# Reading an antibody interface with a PAAR domain-containing protein

The starting design is an antibody Fv that sits across strands and neighboring loops of a PAAR domain-containing protein, using both of its chains.

Target sequence: MPAPIRLGDPTTGGGRVISARLGNFATIDGKPVVVRGDRANCQRHHGIFAFLEADDSSTFDDLGIVLQGHRLACGCHALSTLGASFDVTPTAPHAGGVAVAACGRPAV

Starting design: VH: EVQLVQSGAEVKKPGSSVKVSCKASGYTFTDYFMHWVRQAPGQGLEWIGYIYPEDDIPKYAQKFQGRVTLTSDKSTSTAYMELSSLRSEDTAVYYCARDEYGLGLLDVWGQGTTVTVSS VL: DIQMTQSPSSLSASVGDRVTITCRASEHIRLFLSWYQQKPGKVPKLLIYNAKRLQEGVPSRFSGSGSGTDFTLTISSLQPEDVATYYCQHDDVESVTFGQGTRLEIK

Here is the predicted structure of the unmutated complex.
């Protein structure tokens, strides 16, 4: 699984991710993950653009998590500041927020 | 501690302009949207617009398009709202508010700046 | 423009009562609704985001529900310090819209 994109991650268009719909509800290492419809600014295309692609098999509130390689409306994409592949697994009770742990693939 | 401190009260004549400042401290100014919201006496909250300080990209409510200018100064961590062609109905308290997640979730508010427009 | 309409405009209730305030959006807005509390003479305070998520430090007697067009703020047991005006708020990526407010008083 490609690495999740988080608030503040850089883009190929010279900008960075500037919104996180889930806020502190879903975080990796203290930074919110981002979902379909979250936005990044773009210096190349001179504007703020939404992520149109996401992983719909990994959702919070029916919003798919944006991963490395998922595209913004301008055609650019964000570059994860996380390392190798991750599985997004919530580690805390739903009430009061959820921290998302970075972990390997689950054993089959 | 995250704080937003606004400039002092203003009394203006109709047809003039006002510029309100909002100085941020306790966080990385360029990482967060800054919104402006006003409240006329005895009335509800009215959104004016936001700015993203890193690249000075503003967005305005349609009602204020053409009369408002939102700017920021990264070196002083200060956001500005300028409203022109003032009318008596612009009399209000003007707030800046921080938006941590780019959603309009206004978690930290300035103390407000009273702008009075009268002849 | 999306309009946010709150009901009631004002209400009085007794300490310990269950209080319900509603907000209706003129269009489907998914879960993109928040609730604010403004006590007399104070700045607004965020209570609830994404329709149902409690902001840090908000008492558990506050809860939010709904999706689409119809949303509800509930106070399970009204306390004297809950005297305030409550606003719903929508954001649609391009703009922010507040409801007109609901003034809550103690009988």
């Amino acid at each position: 699984m490609p690495a999740p994109i988080r608030l503040g991650d850089p883009t190929t268009g010279g900008g960075r991710v500037i919104s996180a719909r889930l806020g502190n509800f879903a975080t990796i290492d203290g930074k919110p993950v981002v979902v379909r419809g979250d936005r990044a600014n773009c210096q190349r295309h001179h504007g703020i653009f939404a992520f149109l692609e996401a992983d719909d098999s990994s959702t919070f509130d029916d919003l798919g998590i944006v991963l490395q390689g998922h595209r913004l409306a301008c055609g650019c994409h964000a570059l994860s500041t996380l390392g190798a592949s991750f599985d997004v697994t919530p580690t805390a009770p739903h009430a009061g927020g959820v921290a998302v742990a970075a972990c390997g693939r689950p054993a089959v | 501690e995250v704080q937003l401190v606004q400039s002092g009260a203003e009394v203006k004549k109709p047809g003039s302009s006002v510029k309100v400042s909002c100085k941020a401290s306790g966080y990385t100014f360029t990482d967060y949207f800054m919104h402006w919201v006003r409240q006329a006496p005895g009335q509800g909250l009215e959104w004016i617009g936001y700015i993203y300080p890193e690249d000075d990209i503003p967005k305005y409510a349609q009602k204020f398009q053409g009369r408002v200018t939102l700017t920021s100064d990264k070196s002083t961590s200060t956001a500005y709202m300028e409203l022109s062609s003032l009318r008596s109905e612009d009399t209000a308290v003007y707030y800046c508010a921080r938006d941590e997640y780019g959603l309009g979730l206004l978690d930290v508010w300035g103390q407000g700046t009273t702008v009075t427009v009268s002849s | 423009d999306i309009q946010m309409t709150q009901s009631p405009s004002s209400l009085s209730a007794s300490v310990g009562d269950r209080v319900t305030i509603t907000c209706r959006a003129s269009e489907h807005i998914r879960l993109f609704l928040s609730w604010y509390q403004q006590k007399p003479g104070k700045v607004p305070k965020l209570l609830i985001y994404n329709a149902k998520r409690l902001q840090e430090g908000v008492p558990s007697r506050f809860s939010g529900s709904g999706s689409g067009t119809d949303f509800t703020l509930t106070i399970s047991s009204l306390q004297p310090e809950d005297v305030a005006t409550y606003y719903c708020q929508h954001d649609d990526v391009e703009s922010v819209t507040f409801g007109q407010g609901t003034r809550l008083e103690i009988k």

Numbering is sequential along each chain. Antibody residues are marked heavy or light, and unmarked residues belong to the target.

Heavy D31 and heavy E54 form salt bridges with R16, while heavy F33 and heavy Y52 lean on I18. Heavy Y101 pairs its backbone with that of A20 and lays its ring against G23 and P32. Light F32, light N50 and light D91 gather around R21, and light R53 reaches both F25 and D61.

All structures and effects here come from a computational model, and none has been checked by experiment. Each round is compared with the incumbent, the best design so far.

## Light L31F

Light L31F is predicted to be very helpful, and it becomes the incumbent. The CDR-L1 leucine touches only D61, whereas phenylalanine also reaches R21 and L63. The broader ring plausibly fills this patch better with these neighbors in place. The heavy chain adjusts too, with heavy E54 losing its salt bridge to R16.

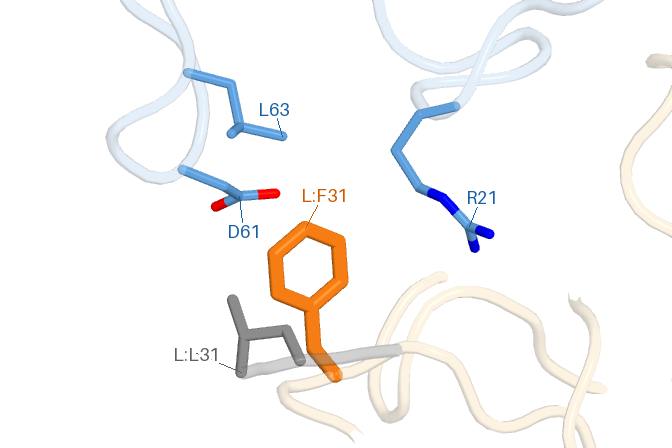
Light L31F beside R21, D61 and L63, with the old side chain gray, the new one orange and target residues blue. These views use one predicted model apiece and draw its polar contacts as dashes; the description keeps to bonds found in a majority of the models.

## Heavy D31Y/Y101I with light F32Y

The calculation disfavors this combination. Tyrosine at heavy 31 still touches R16 but gives up the salt bridge and a backbone hydrogen bond. Isoleucine at heavy 101 keeps the backbone pairing with A20 while losing N24 and P32, and light Y32 rests on R21 as before. Either heavy swap could account for the cost.

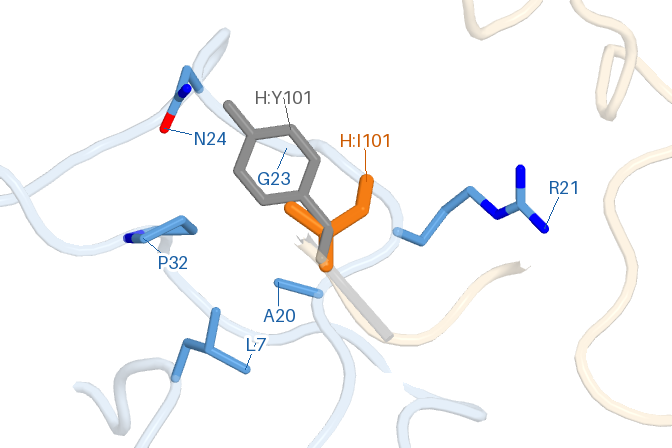
Heavy Y101I near A20, G23, N24 and P32.

## Light F31M/Y49W/D91Q

Light F31M/Y49W/D91Q is predicted to be harmless, but it brings no gain and is not kept. Methionine retains only the D61 contact, and glutamine drops the salt bridge to R21. Meanwhile, tryptophan at framework position light 49 settles against L22 and G23, in a loop the tyrosine only grazes. That new packing may offset the losses.

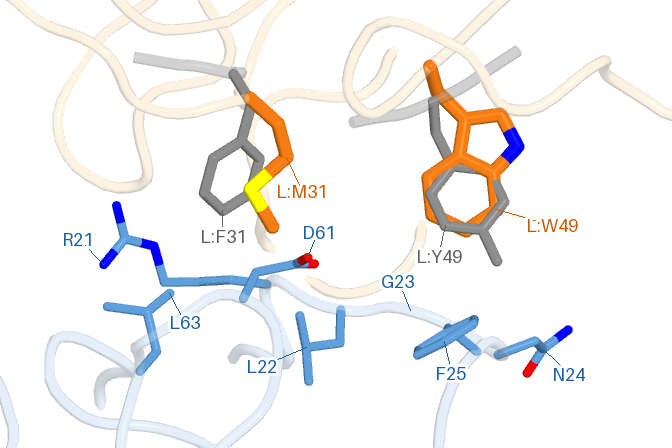
Light F31M/Y49W with R21, L22, G23, D61 and L63.

## Heavy Y52N with light N50G/D91N

For heavy Y52N with light N50G/D91N, the predicted effect is strongly negative. In the incumbent, heavy Y52 bonds to R16 and covers I18, while light N50 and light D91 both hold R21. The variant cannot be placed reliably, so its contacts are unknown. Disturbing both arginine sites at once may be too much.

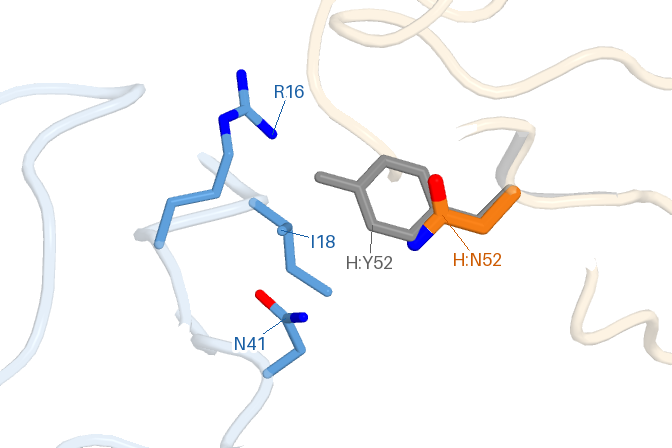
Heavy Y52N laid onto the earlier design's pose, near R16, I18 and N41.

## Light D91A

Light D91A alone is predicted to be very harmful. Alanine removes the CDR-L3 carboxylate that pairs with R21, and the model finds no dependable pose. Since glutamine is tolerated here alongside other swaps, the charge may not be indispensable. A polar side chain might suffice, or those companion swaps might compensate.

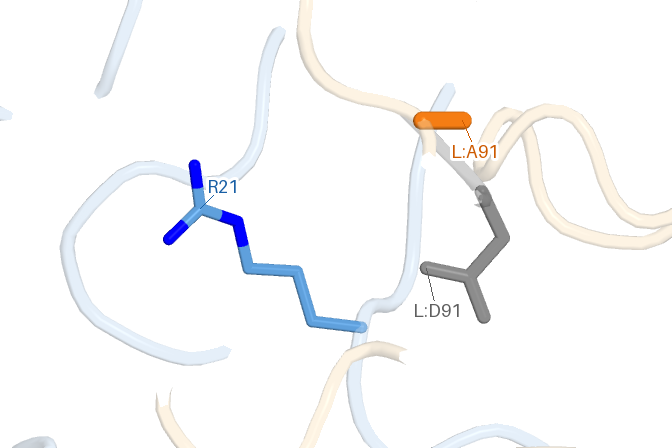
Light D91A next to R21.

## Light F32Y

The predicted effect of light F32Y is neutral, and the incumbent stays. Either ring lies against R21, as aromatic faces often do with arginine, and the hydroxyl finds no new partner. This points to the heavy swaps as the likely cost in the second round.

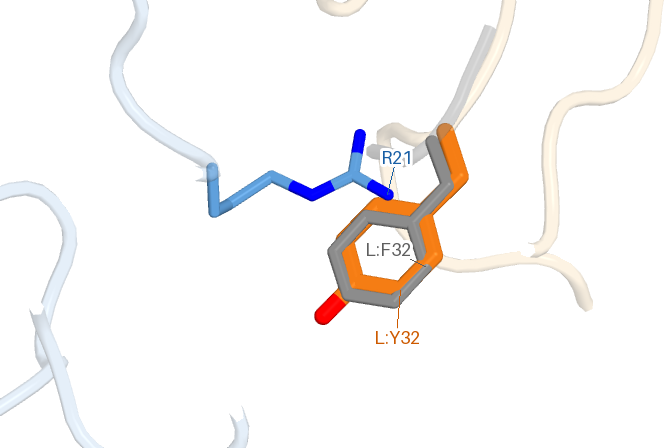
Light F32Y alongside R21.

## Light F31S/Y49R/N50Y

Light F31S/Y49R/N50Y is neither favored nor disfavored by the calculation, and it is not carried forward. Serine trades the phenylalanine's packing for a backbone hydrogen bond to D61. Arginine bonds to N24 and leans on F25, while tyrosine exchanges hydrogen bonds to R21 for packing against L22 and F25. Light R53 also loses its salt bridge to D61. Added contact around F25 appears able to balance losses nearby.

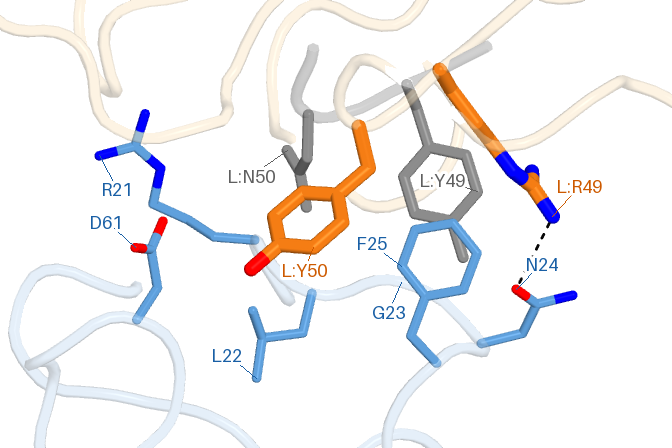
Light Y49R/N50Y among R21, L22, N24 and F25.

## Light R30Y

Light R30Y is predicted to be harmful. The CDR-L1 arginine merely brushes L63, and tyrosine makes no lasting contact. Farther off, heavy Y101 slips away from P32, but the local contacts do not explain the result.

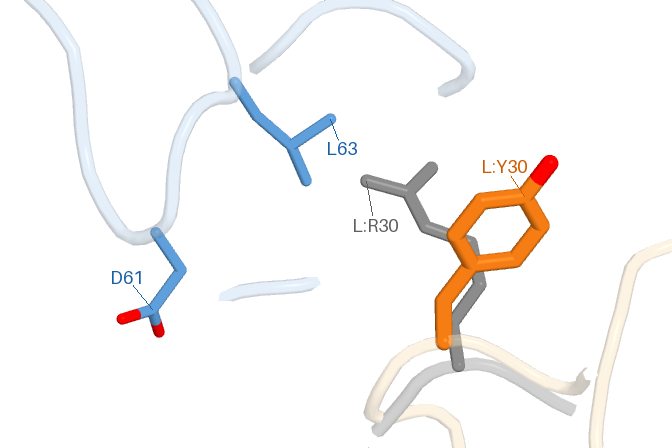
Light R30Y near D61 and L63.

## Light E94D

The calculation treats light E94D as harmless, leaving the incumbent unchanged. This CDR-L3 glutamate only skims R39, so shortening it while keeping the charge probably sacrifices little, even though aspartate falls out of contact.

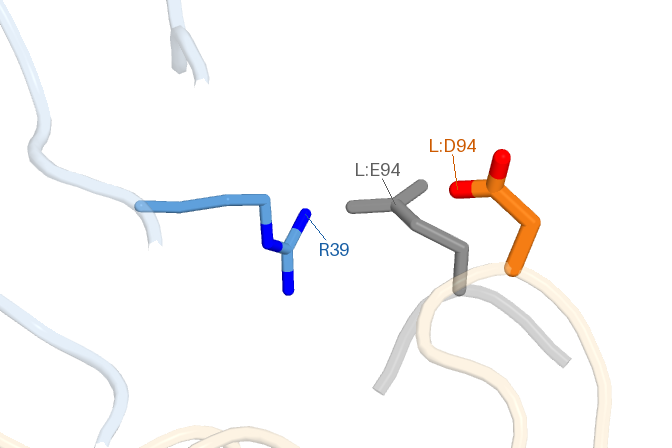
Light E94D with R39.

## Heavy D55S

Heavy D55S has a neutral predicted effect and is not kept. In the incumbent, this CDR-H2 aspartate is only marginally in touch with N41, and serine engages nothing consistently. Its neighbors heavy Y52 and heavy I57 pick up packing around I48, without net benefit.

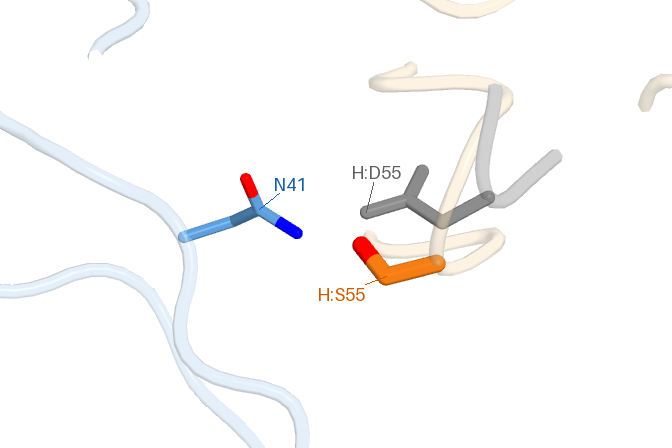
Heavy D55S near N41.

## Heavy Y101T

Heavy Y101T is disfavored by the calculation. Threonine preserves the backbone pairing between CDR-H3 and A20 but loses the packing against G23, N24 and P32, along with the hydrogen bond to the N24 backbone. Like isoleucine, it seems too short to span the surface that tyrosine covers.

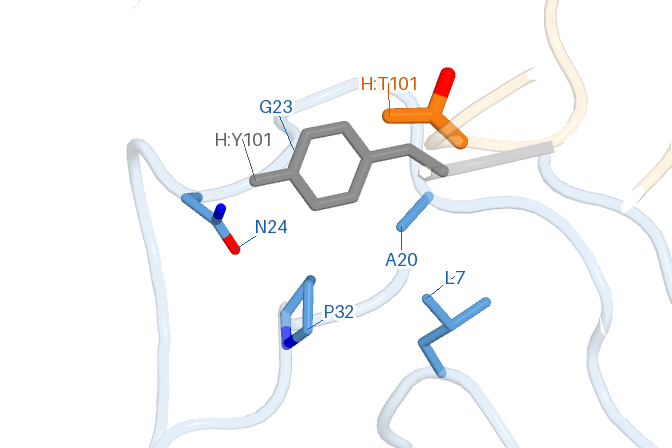
Heavy Y101T with A20, G23, N24 and P32.

## Heavy Y52F

Heavy Y52F is predicted to be harmless, though it does not displace the incumbent. Phenylalanine stays against I18 but lacks the hydroxyl that bonds to R16. The ring therefore looks like the useful part of this CDR-H2 residue.

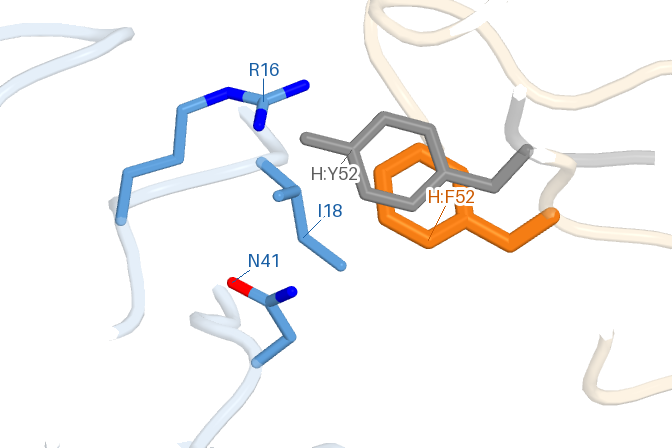
Heavy Y52F near R16, I18 and N41.

## Heavy Y101H with light Y49W/E94R

Heavy Y101H with light Y49W/E94R is predicted to be very harmful. Histidine holds A20 and G23 but lets go of N24 and P32. Light W49 lies against L22, G23 and F25, and light R94 finds no stable partner. The smaller ring at heavy 101 is one suspect and a positive charge near R39 is another, but this round cannot separate the three swaps.

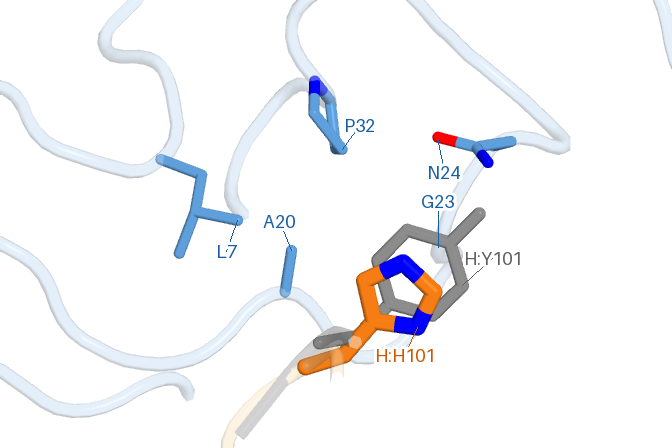
Heavy Y101H beside A20, G23, N24 and P32.

## Light V93G

Light V93G is favored by the calculation and joins light L31F in the incumbent. The CDR-L3 valine presses against R39, whereas glycine offers it a backbone hydrogen bond. Across the interface, heavy Y52 gains I48, heavy D55 bonds to N41 and heavy I57 meets G47, although heavy L103 leaves A20. Removing the branched side chain may let the antibody seat more closely on this side.

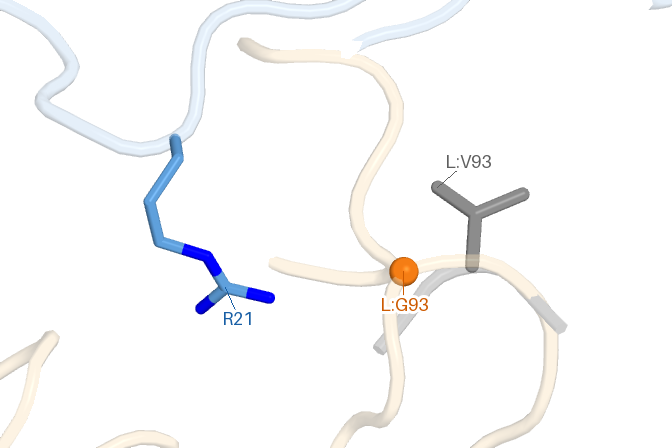
Light V93G with R21 drawn and the old binder laid onto the new pose.

## Light R53L

The predicted effect of light R53L is strongly negative. The CDR-L2 arginine lies against F25 and pairs with D61, and with leucine no trustworthy pose emerges. The salt bridge is lost without net cost in the seventh round, so arginine's reach and its fit against the aromatic ring may matter at least as much.

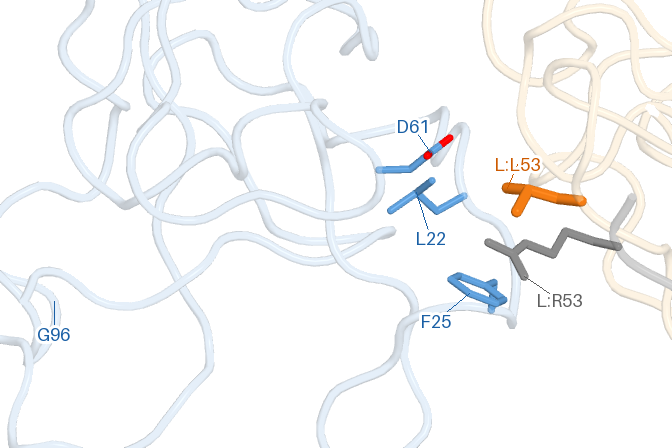
Light R53L near L22, F25 and D61.

## Heavy Y52F/E100Q/L103A

For heavy Y52F/E100Q/L103A, the predicted effect is positive, and all three swaps enter the incumbent. Phenylalanine keeps I18 and N41 but gives up R16 and I48. In CDR-H3, glutamine loses a glancing touch on N24, and alanine still rests on R21. Elsewhere, heavy E54 regains its salt bridge to R16, and light R30 engages L63 and the D61 backbone. The swapped residues gain no contacts themselves, so the benefit may come from a small reseating, with no single swap earning the credit.

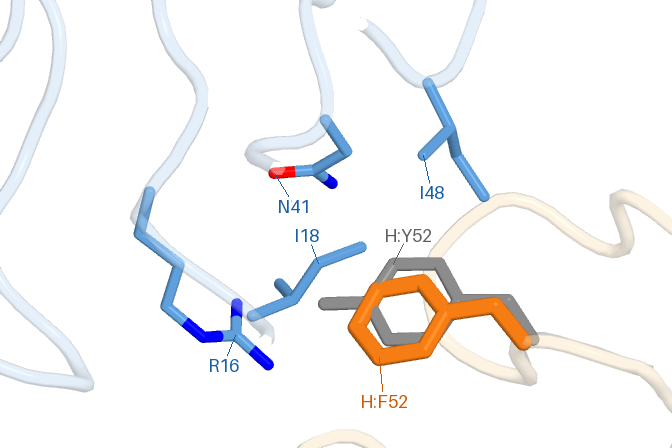
Heavy Y52F with R16, I18, N41 and I48.

## The resulting design and what the target wants

The best design carries heavy Y52F/E100Q/L103A and light L31F/V93G. The calculation strongly favors it over the start and places its interface with confidence.

Final design: VH: EVQLVQSGAEVKKPGSSVKVSCKASGYTFTDYFMHWVRQAPGQGLEWIGYIFPEDDIPKYAQKFQGRVTLTSDKSTSTAYMELSSLRSEDTAVYYCARDQYGAGLLDVWGQGTTVTVSS VL: DIQMTQSPSSLSASVGDRVTITCRASEHIRFFLSWYQQKPGKVPKLLIYNAKRLQEGVPSRFSGSGSGTDFTLTISSLQPEDVATYYCQHDDGESVTFGQGTRLEIK

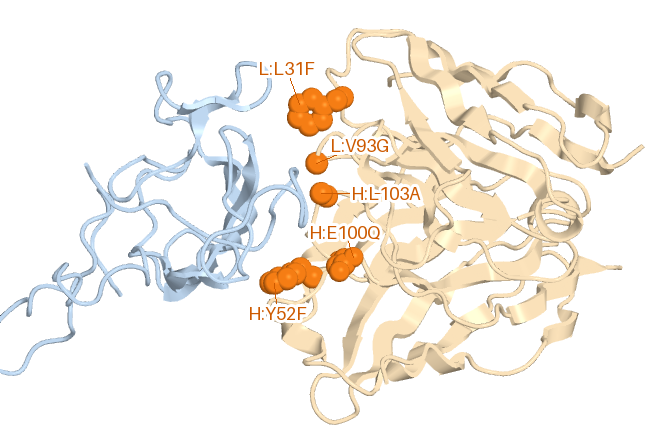
The whole final complex, with the target pale blue, the antibody pale orange and side chains that differ from the start as orange spheres.

The predictions favor broad aromatic coverage: tyrosine at heavy 101 across G23, N24 and P32, phenylalanine at light 31 beside D61, and a ring, with or without a hydroxyl, at heavy 52 on I18 and light 32 on R21. They also favor arginine at light 53 against F25, aspartate at light 91 near R21, and glycine at light 93, whose backbone meets R39. Acidic heavy D31 and heavy E54 partner R16 in the final model, though neither is tested alone.

The calculation argues against shrinking heavy 101, cutting light 91 to alanine, or replacing the arginines at light 30 and light 53 with hydrophobic side chains. Modest swaps at heavy 55 and light 94 appear tolerated.